Scientist: The target is the protein-export protein SecB, a bacterial chaperone, and its partner is a 71-residue minibinder.

Target sequence: MAEENSQNANAAGGSQAADQNKQQLQFAVQRIYVKDISFEAPNSPAVFQQPFKPKVSLDLNTSSRKVGDDLFEVVIKVTAQVKHSEEGTTSFLAEIEQAGLFRISGIEGAQLEHTLGAFCPNVLFPYARECVDNLVNRGGFPPLMLAPVNFEAIYAQKKKREAEQAQQQGEQTTQ

Starting binder: GEYRILEEEEITYYGKGTYEEIKQVVYLVYEDKDGNDHRYLVSITYFEWRKDSNGNWYLTSMETEYYDVNQ

The two are predicted to dock like this:
Amino acid sequence: MAEENSQNANAAGGSQAADQNKQQLQFAVQRIYVKDISFEAPNSPAVFQQPFKPKVSLDLNTSSRKVGDDLFEVVIKVTAQVKHSEEGTTSFLAEIEQAGLFRISGIEGAQLEHTLGAFCPNVLFPYARECVDNLVNRGGFPPLMLAPVNFEAIYAQKKKREAEQAQQQGEQTTQ
Amino acid sequence: GEYRILEEEEITYYGKGTYEEIKQVVYLVYEDKDGNDHRYLVSITYFEWRKDSNGNWYLTSMETEYYDVNQ
């Protein structure tokens, strides 16, 4: 197939083939799983005697890696830190590494990056949120009703910031 | 430099636990090479939730403001 690949080096033909094979785009969720889960409530039971006026901080880290042909693992790491009140002690700390195995073919470059960086995290976050909700309940705390996250808006802003930084560095080095 | 997402919520309970107000603030956070965090405001959303007689929560209001990084 290497000789046929060199014959397929016609850039116009390759671009034309991708457009004509739009139906070859495949996206499948192969598996959804937790890689790590932890919960700590360091000030129970005493903290239950205080009014619960929670300050919630969720730190979300997303990552992806190729693990096979057209096969990607995407992980969203959710670290929830909840203080019992604005000046209070920690109610609890929860950490979940929520993963998904995704089969993605027929796209590459910017489209693939967007799928891995925005779409896949959006698929995974409800699973991670449900896990946090369960841990909060098991900890004896009132439900938090964690809000949805708009990963598309975040991804768009990230790309804008990356482009601005690259332009500033390019201007500095070329001047 | 690495980017991550920081979501903060202030939750206020009313009606002896049958009504909630949530203020959600979402930041994009950039950690520079010196380990300093820089926060970029992405959105602020105000949620209103109510609990029905079966104990199920339902959303009654959601208003989101999105912020441009040009400022």
């Amino acid at each position: 197939m290497a000789e046929e690949n060199s014959q397929n080096a016609n850039a116009a033909g390759g671009s034309q083939a991708a457009d004509q094979n739009k139906q070859q785009l495949q996206f499948a969720v192969q598996r959804i799983y937790v890689k790590d889960i932890s919960f700590e409530a360091p000030n129970s039971p005493a903290v239950f005697q205080q009014p619960f006026k929670p300050k919630v901080s969720l730190d979300l880290n997303t990552s992806s890696r190729k693990v096979g042909d057209d096969l990607f693992e995407v992980v969203i790491k959710v670290t929830a830190q909840v203080k019992h009140s604005e000046e209070g002690t920690t109610s609890f700390l929860a950490e979940i590494e929520q993963a998904g195995l995704f089969r993605i073919s027929g796209i590459e470059g910017a489209q693939l990056e967007h799928t891995l960086g925005a779409f896949c995290p959006n698929v995974l976050f409800p699973y991670a949120r449900e896990c946090v909700d369960n841990l909060v309940n098991r900890g004896g705390f009132p439900p938090l009703m964690l809000a949805p996250v708009n990963f598309e808006a975040i991804y768009a802003q990230k790309k804008k910031r990356e482009a601005e930084q690259a332009q500033q560095q390019g201007e500095q080095t070329t001047q | 430099g690495e980017y991550r997402i920081l979501e903060e919520e202030e939750i206020t309970y009313y009606g002896k636990g049958t009504y909630e107000e949530i203020k959600q603030v979402v930041y994009l956070v950039y950690e520079d090479k010196d380990g300093n965090d820089h926060r970029y405001l992405v959105s602020i959303t105000y949620f209103e939730w109510r609990k029905d007689s079966n104990g199920n929560w339902y959303l009654t209001s959601m208003e989101t403001e999105y912020y441009d990084v040009n400022q």

Where does the binder sit?

Colleague: Its first strand pairs with target strand K55 to N61, while its sheet covers the target loop P142 to N150 and the following helix. Every structure and effect on binding here is computed, not measured. Each round alters the template, meaning the best design so far.

Scientist: What comes of E9I/V69N, in the first strand and the tail?

Colleague: Predicted binding is essentially unchanged, so the template stays. Isoleucine keeps the backbone pairing with target V56 and reaches L58, but gives up glutamate's contact with target L146 and hydrogen bond to the A147 backbone. Binder N69 adds a backbone hydrogen bond to target R161. Gains and losses may cancel.

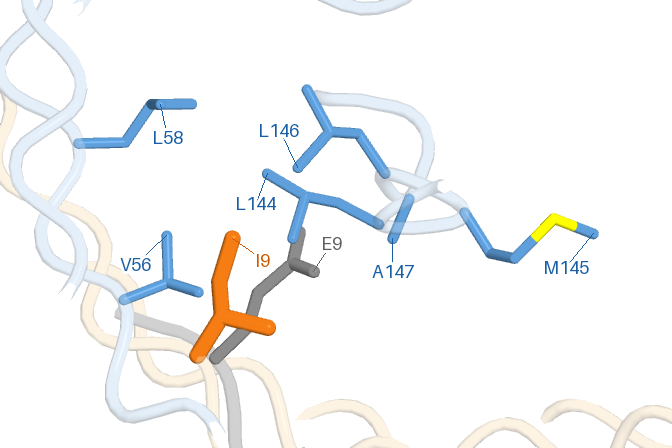
E9I, with the old side chain gray, the new one orange, and target residues including V56, L58, L146 and A147 blue. Throughout, dashed lines are the polar contacts of just the one model drawn; the text follows the consensus of the predictions, so the two can differ.

Scientist: And E7I/E9V, both in the first strand?

Colleague: The modelled interface improves, and this becomes the template. Both positions keep their backbone pairing. Binder I7 touches target L60 as well as L58, while V9 retains only target V56. Branched hydrophobic residues suit strands and plausibly this leucine-rich surface, though neither change is isolated.

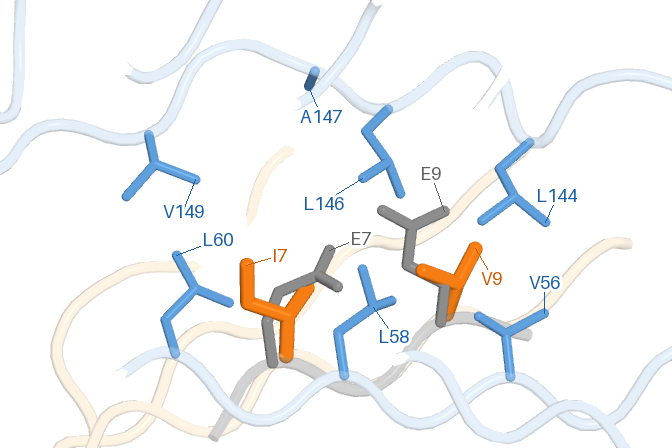
E7I/E9V beside target V56, L58 and L60.

Scientist: How about F47W/Y66S, in the third and fourth strands?

Colleague: It comes out level and is not kept. Phenylalanine touched target A147; tryptophan also reaches L146 and P148 and hydrogen-bonds to the M145 backbone. Serine, however, loses tyrosine's contacts with target N150 and A153, so one change may offset the other.

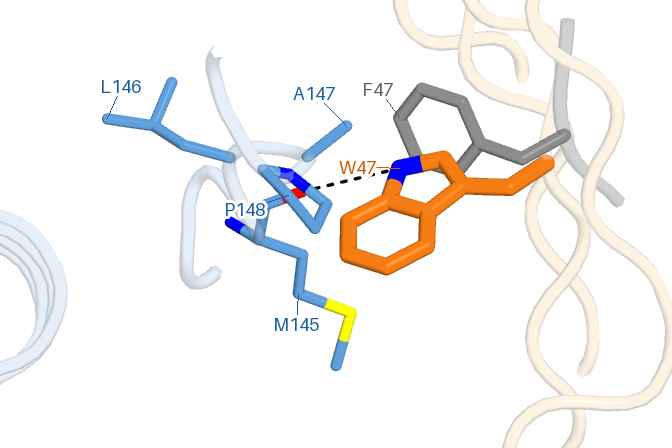
F47W beside target M145 through P148.

Scientist: What does I5F/Y13S do in the first strand?

Colleague: It is strongly disfavored by the calculation, which cannot place the binder reliably. In the template, I5 nestles among target L60, F151 and I154, whereas Y13 only grazes target F52 and P54. A phenyl ring may be too bulky where the target's strand and helix meet, but the serine could also contribute.

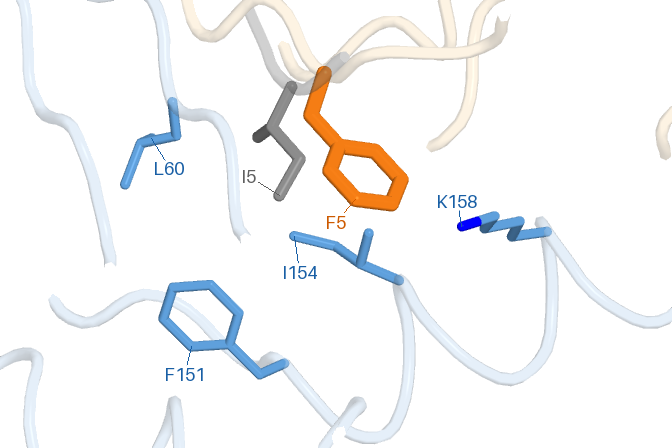
I5F with target L60, F151, I154 and K158.

Scientist: And Y3R/Q71E, at opposite ends of the binder?

Colleague: Predicted binding is reduced, and the template stands. Tyrosine lay along target K158, R161 and E162. Arginine makes a salt bridge with target E162 and a hydrogen bond to Q165, but leaves K158 and R161. Position 71 has no lasting contact either way. Covering the helix's long side chains may matter more than pairing charges.

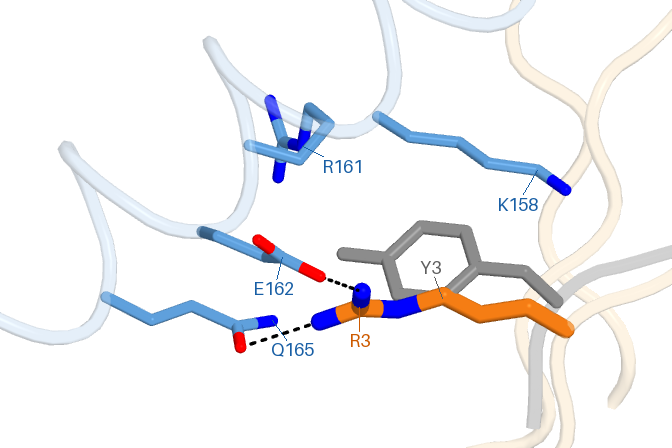
Y3R beside target K158, R161, E162 and Q165.

Scientist: What about I5H/Y30N, in the first and second strands?

Colleague: That falls far behind in the prediction, and the binder shifts. Histidine keeps the backbone pairing and touches target I154, but loses the packing against L60 and F151. Asparagine drops tyrosine's hydrogen bond to target Q165. A polar ring probably suits the greasy patch around binder position 5 poorly.

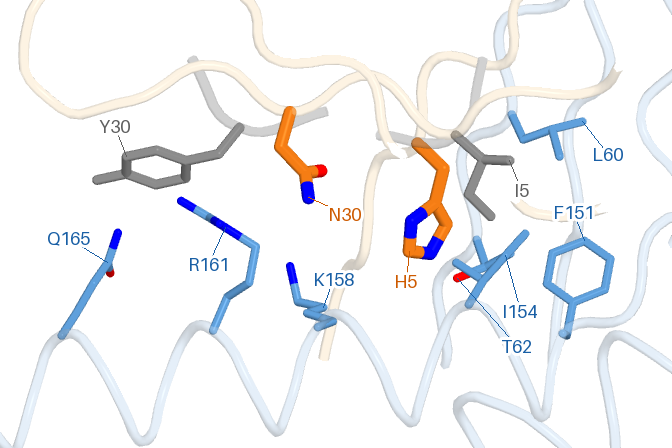
I5H/Y30N with target L60, F151, I154, R161 and Q165.

Scientist: How does Y3D/Q24G, in those same strands, fare?

Colleague: It is computed to be highly unfavorable, with no dependable binding arrangement. It removes both the ring lying against the target helix and the glutamine side chain that hydrogen-bonds to the backbone of target A147. Aspartate and glycine are also poor strand formers, so the sheet itself may suffer.

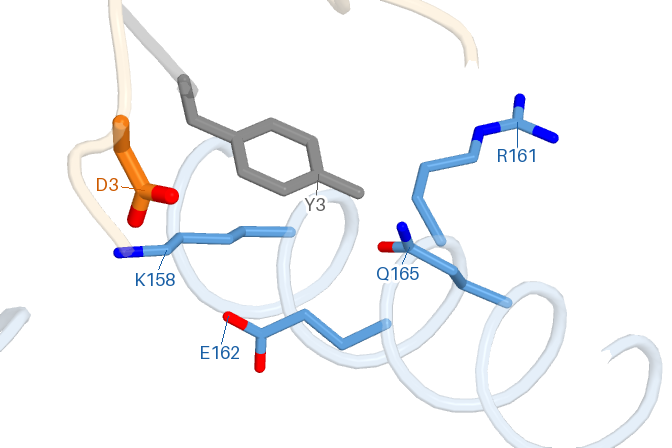
Y3D laid onto the earlier design's pose, beside target K158, R161, E162 and Q165.

Scientist: And I5L/Q24Y?

Colleague: The modelled interface deteriorates sharply, and the binder's placement is again uncertain. Leucine is as hydrophobic as isoleucine but branches differently, which might spoil the fit against target L60, F151 and I154. Alternatively, tyrosine might crowd the target loop where glutamine met A147. This round cannot separate the two.

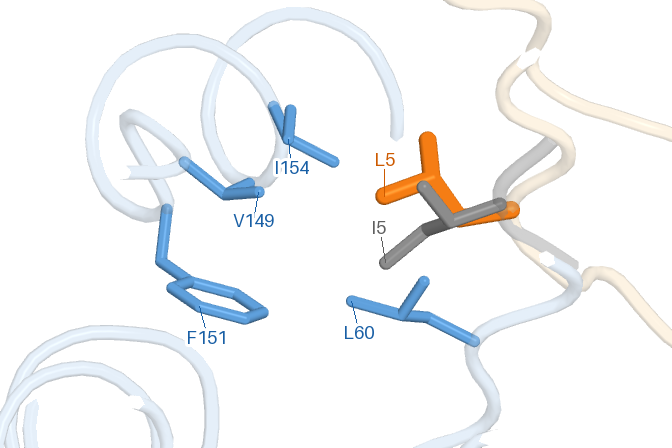
I5L among target L60, V149, F151 and I154.

Scientist: What happens with Y66I/Q71R, in the fourth strand and tail?

Colleague: The calculation has no real preference, so the template remains the E7I/E9V design. Isoleucine loses tyrosine's hydrogen bond to target N150 and only skims N150 and A153, while arginine hardly reaches target R161. As with serine earlier, binder Y66 looks replaceable.

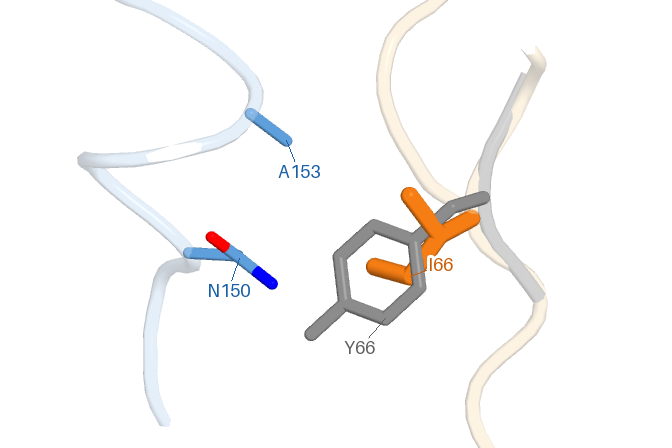
Y66I beside target N150 and A153.

Scientist: And F47Q/V69D, in the third strand and tail?

Colleague: This pair comes out ahead in the prediction and is carried forward. Glutamine trades phenylalanine's contact with target A147 for a hydrogen bond to the M145 backbone. Aspartate, like valine, makes only glancing contact, though its charge may suit nearby target K160 and R161. Binder Y3 also gains backbone pairing with target T62, so the source of the gain is uncertain.

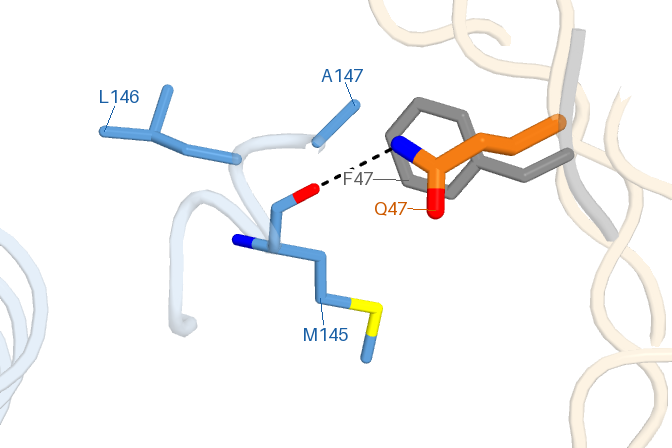
F47Q beside target M145, L146 and A147.

Scientist: What of Q24K/Y67F, in the second and fourth strands?

Colleague: It is computed to be unfavorable and is set aside. Lysine still touches target A147, but its hydrogen bond goes to the P148 backbone instead. Binder Q47 and W49 also lose their contacts with target M145. Either ring at position 67 merely brushes target Q157, so a disturbed fit along the loop seems the likelier cause.

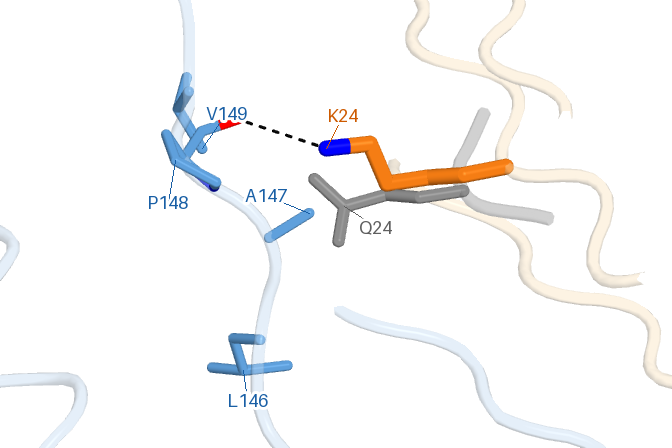
Q24K beside target L146 through V149.

Scientist: How about Y3M/L41S, in the first and third strands?

Colleague: Predicted binding is about the same, leaving the template in place. Methionine loses tyrosine's pairing with target T62 but lies against K158 and R161, so a long nonpolar side chain seems adequate. Position 41 hydrogen-bonds to target Q157 through its backbone, which serine preserves.

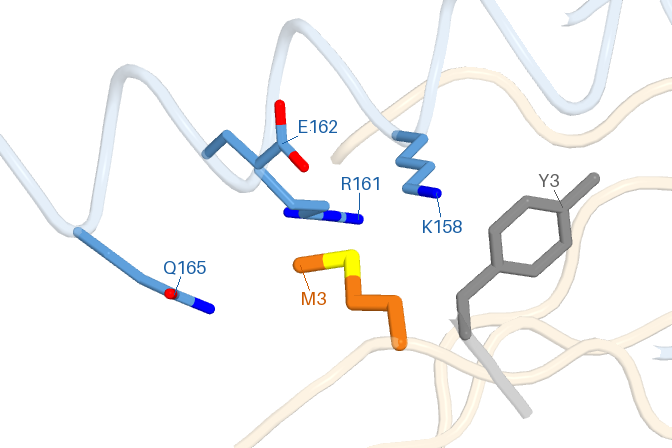
Y3M, with the old binder laid onto the new pose, beside target K158, R161, E162 and Q165.

Scientist: And V9E/I22T, in the first and second strands?

Colleague: It is favored by the calculation and becomes the template. The restored glutamate meets target V56 just as valine did, while threonine makes less contact with target M145 than isoleucine. Those local contacts do not explain the gain. Elsewhere, binder Y3 leaves target T62 and returns to R161 and E162, and binder I7 regains target L60.

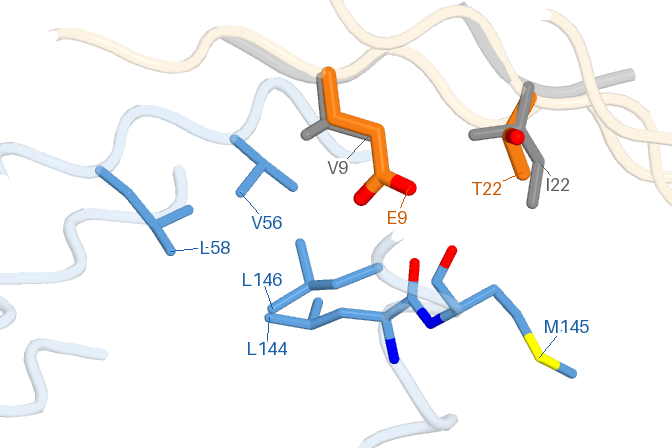
V9E/I22T with target V56, L58 and L144 through L146.

Scientist: What follows from Y3F/L6S, in the first strand?

Colleague: The modelled interface holds steady, and so does the template. Phenylalanine still covers target K158, R161 and E162 without the hydrogen bond to Q165, suggesting that tyrosine's hydroxyl is dispensable. Position 6 is peripheral with either residue. The salt bridge from binder R4 to target D59 disappears at no evident net cost.

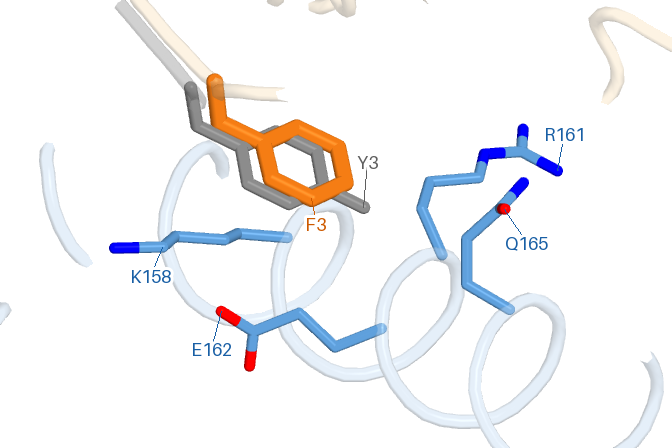
Y3F beside target K158, R161, E162 and Q165.

Scientist: And E10F/W57F, in the first and fourth strands?

Colleague: That is computed to be roughly neutral and is not adopted. Binder position 10 loses its salt bridge to target K55 and gains nothing lasting. At position 57, the smaller ring still rests against target M145, apparently doing tryptophan's job.

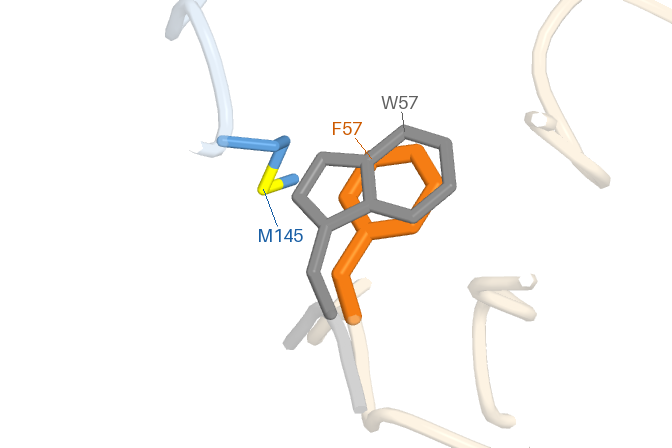
W57F beside target M145.

Scientist: What about I7Q/N70V, in the first strand and tail?

Colleague: It comes out behind in the prediction. Glutamine keeps the backbone pairing with target L58, but its side chain contacts L58 where isoleucine contacted L60. Valine reaches target A153 and Q157, whereas asparagine only grazed the helix. Losing hydrophobic contact at position 7 probably outweighs that addition.

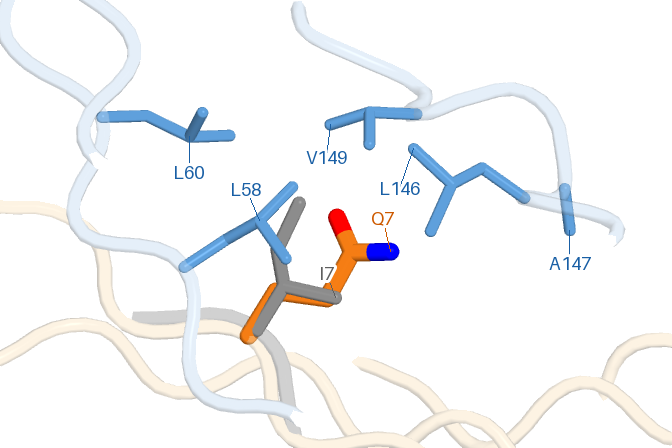
I7Q with target L58, L60, L146, A147 and V149.

Scientist: Which design is best overall?

Colleague: The one carrying E7I/I22T/F47Q/V69D, with position 9 back at glutamate. It is far ahead of the start in predicted binding, and its interface is modelled with confidence.

Final binder: GEYRILIEEEITYYGKGTYEETKQVVYLVYEDKDGNDHRYLVSITYQEWRKDSNGNWYLTSMETEYYDDNQ

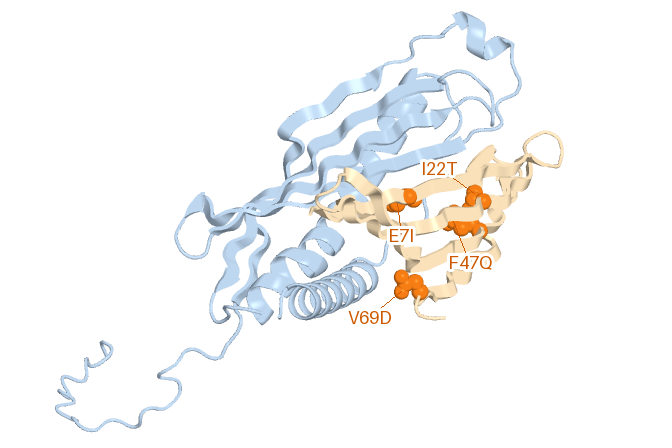
The final complex, with the target pale blue, the binder pale orange, and the side chains of E7I/I22T/F47Q/V69D as orange spheres.

Scientist: So what does SecB want from a binder?

Colleague: The changes came in pairs, so individual roles are inferred. The predictions favor a first strand paired with target V56, L58 and L60, with isoleucine at binder positions 5 and 7 covering the hydrophobic patch around target L60. Binder position 3 suits an aromatic ring or methionine against the target helix.

Along the target loop, they favor glutamines at binder positions 24 and 47, hydrogen-bonding to the backbone of target A147 and M145, with the binder's aromatic residues 49 and 57 against that methionine. The best design also has threonine at 22 and an aspartate at 69 that forms a salt bridge with target R161. Binder positions 9, 10, 41 and 66 appear more forgiving.

The predictions argue against charge at binder position 3, a polar residue at 7, and replacing Q24. Above all, they favor keeping I5, since every variant that altered it, even to leucine, falls far behind.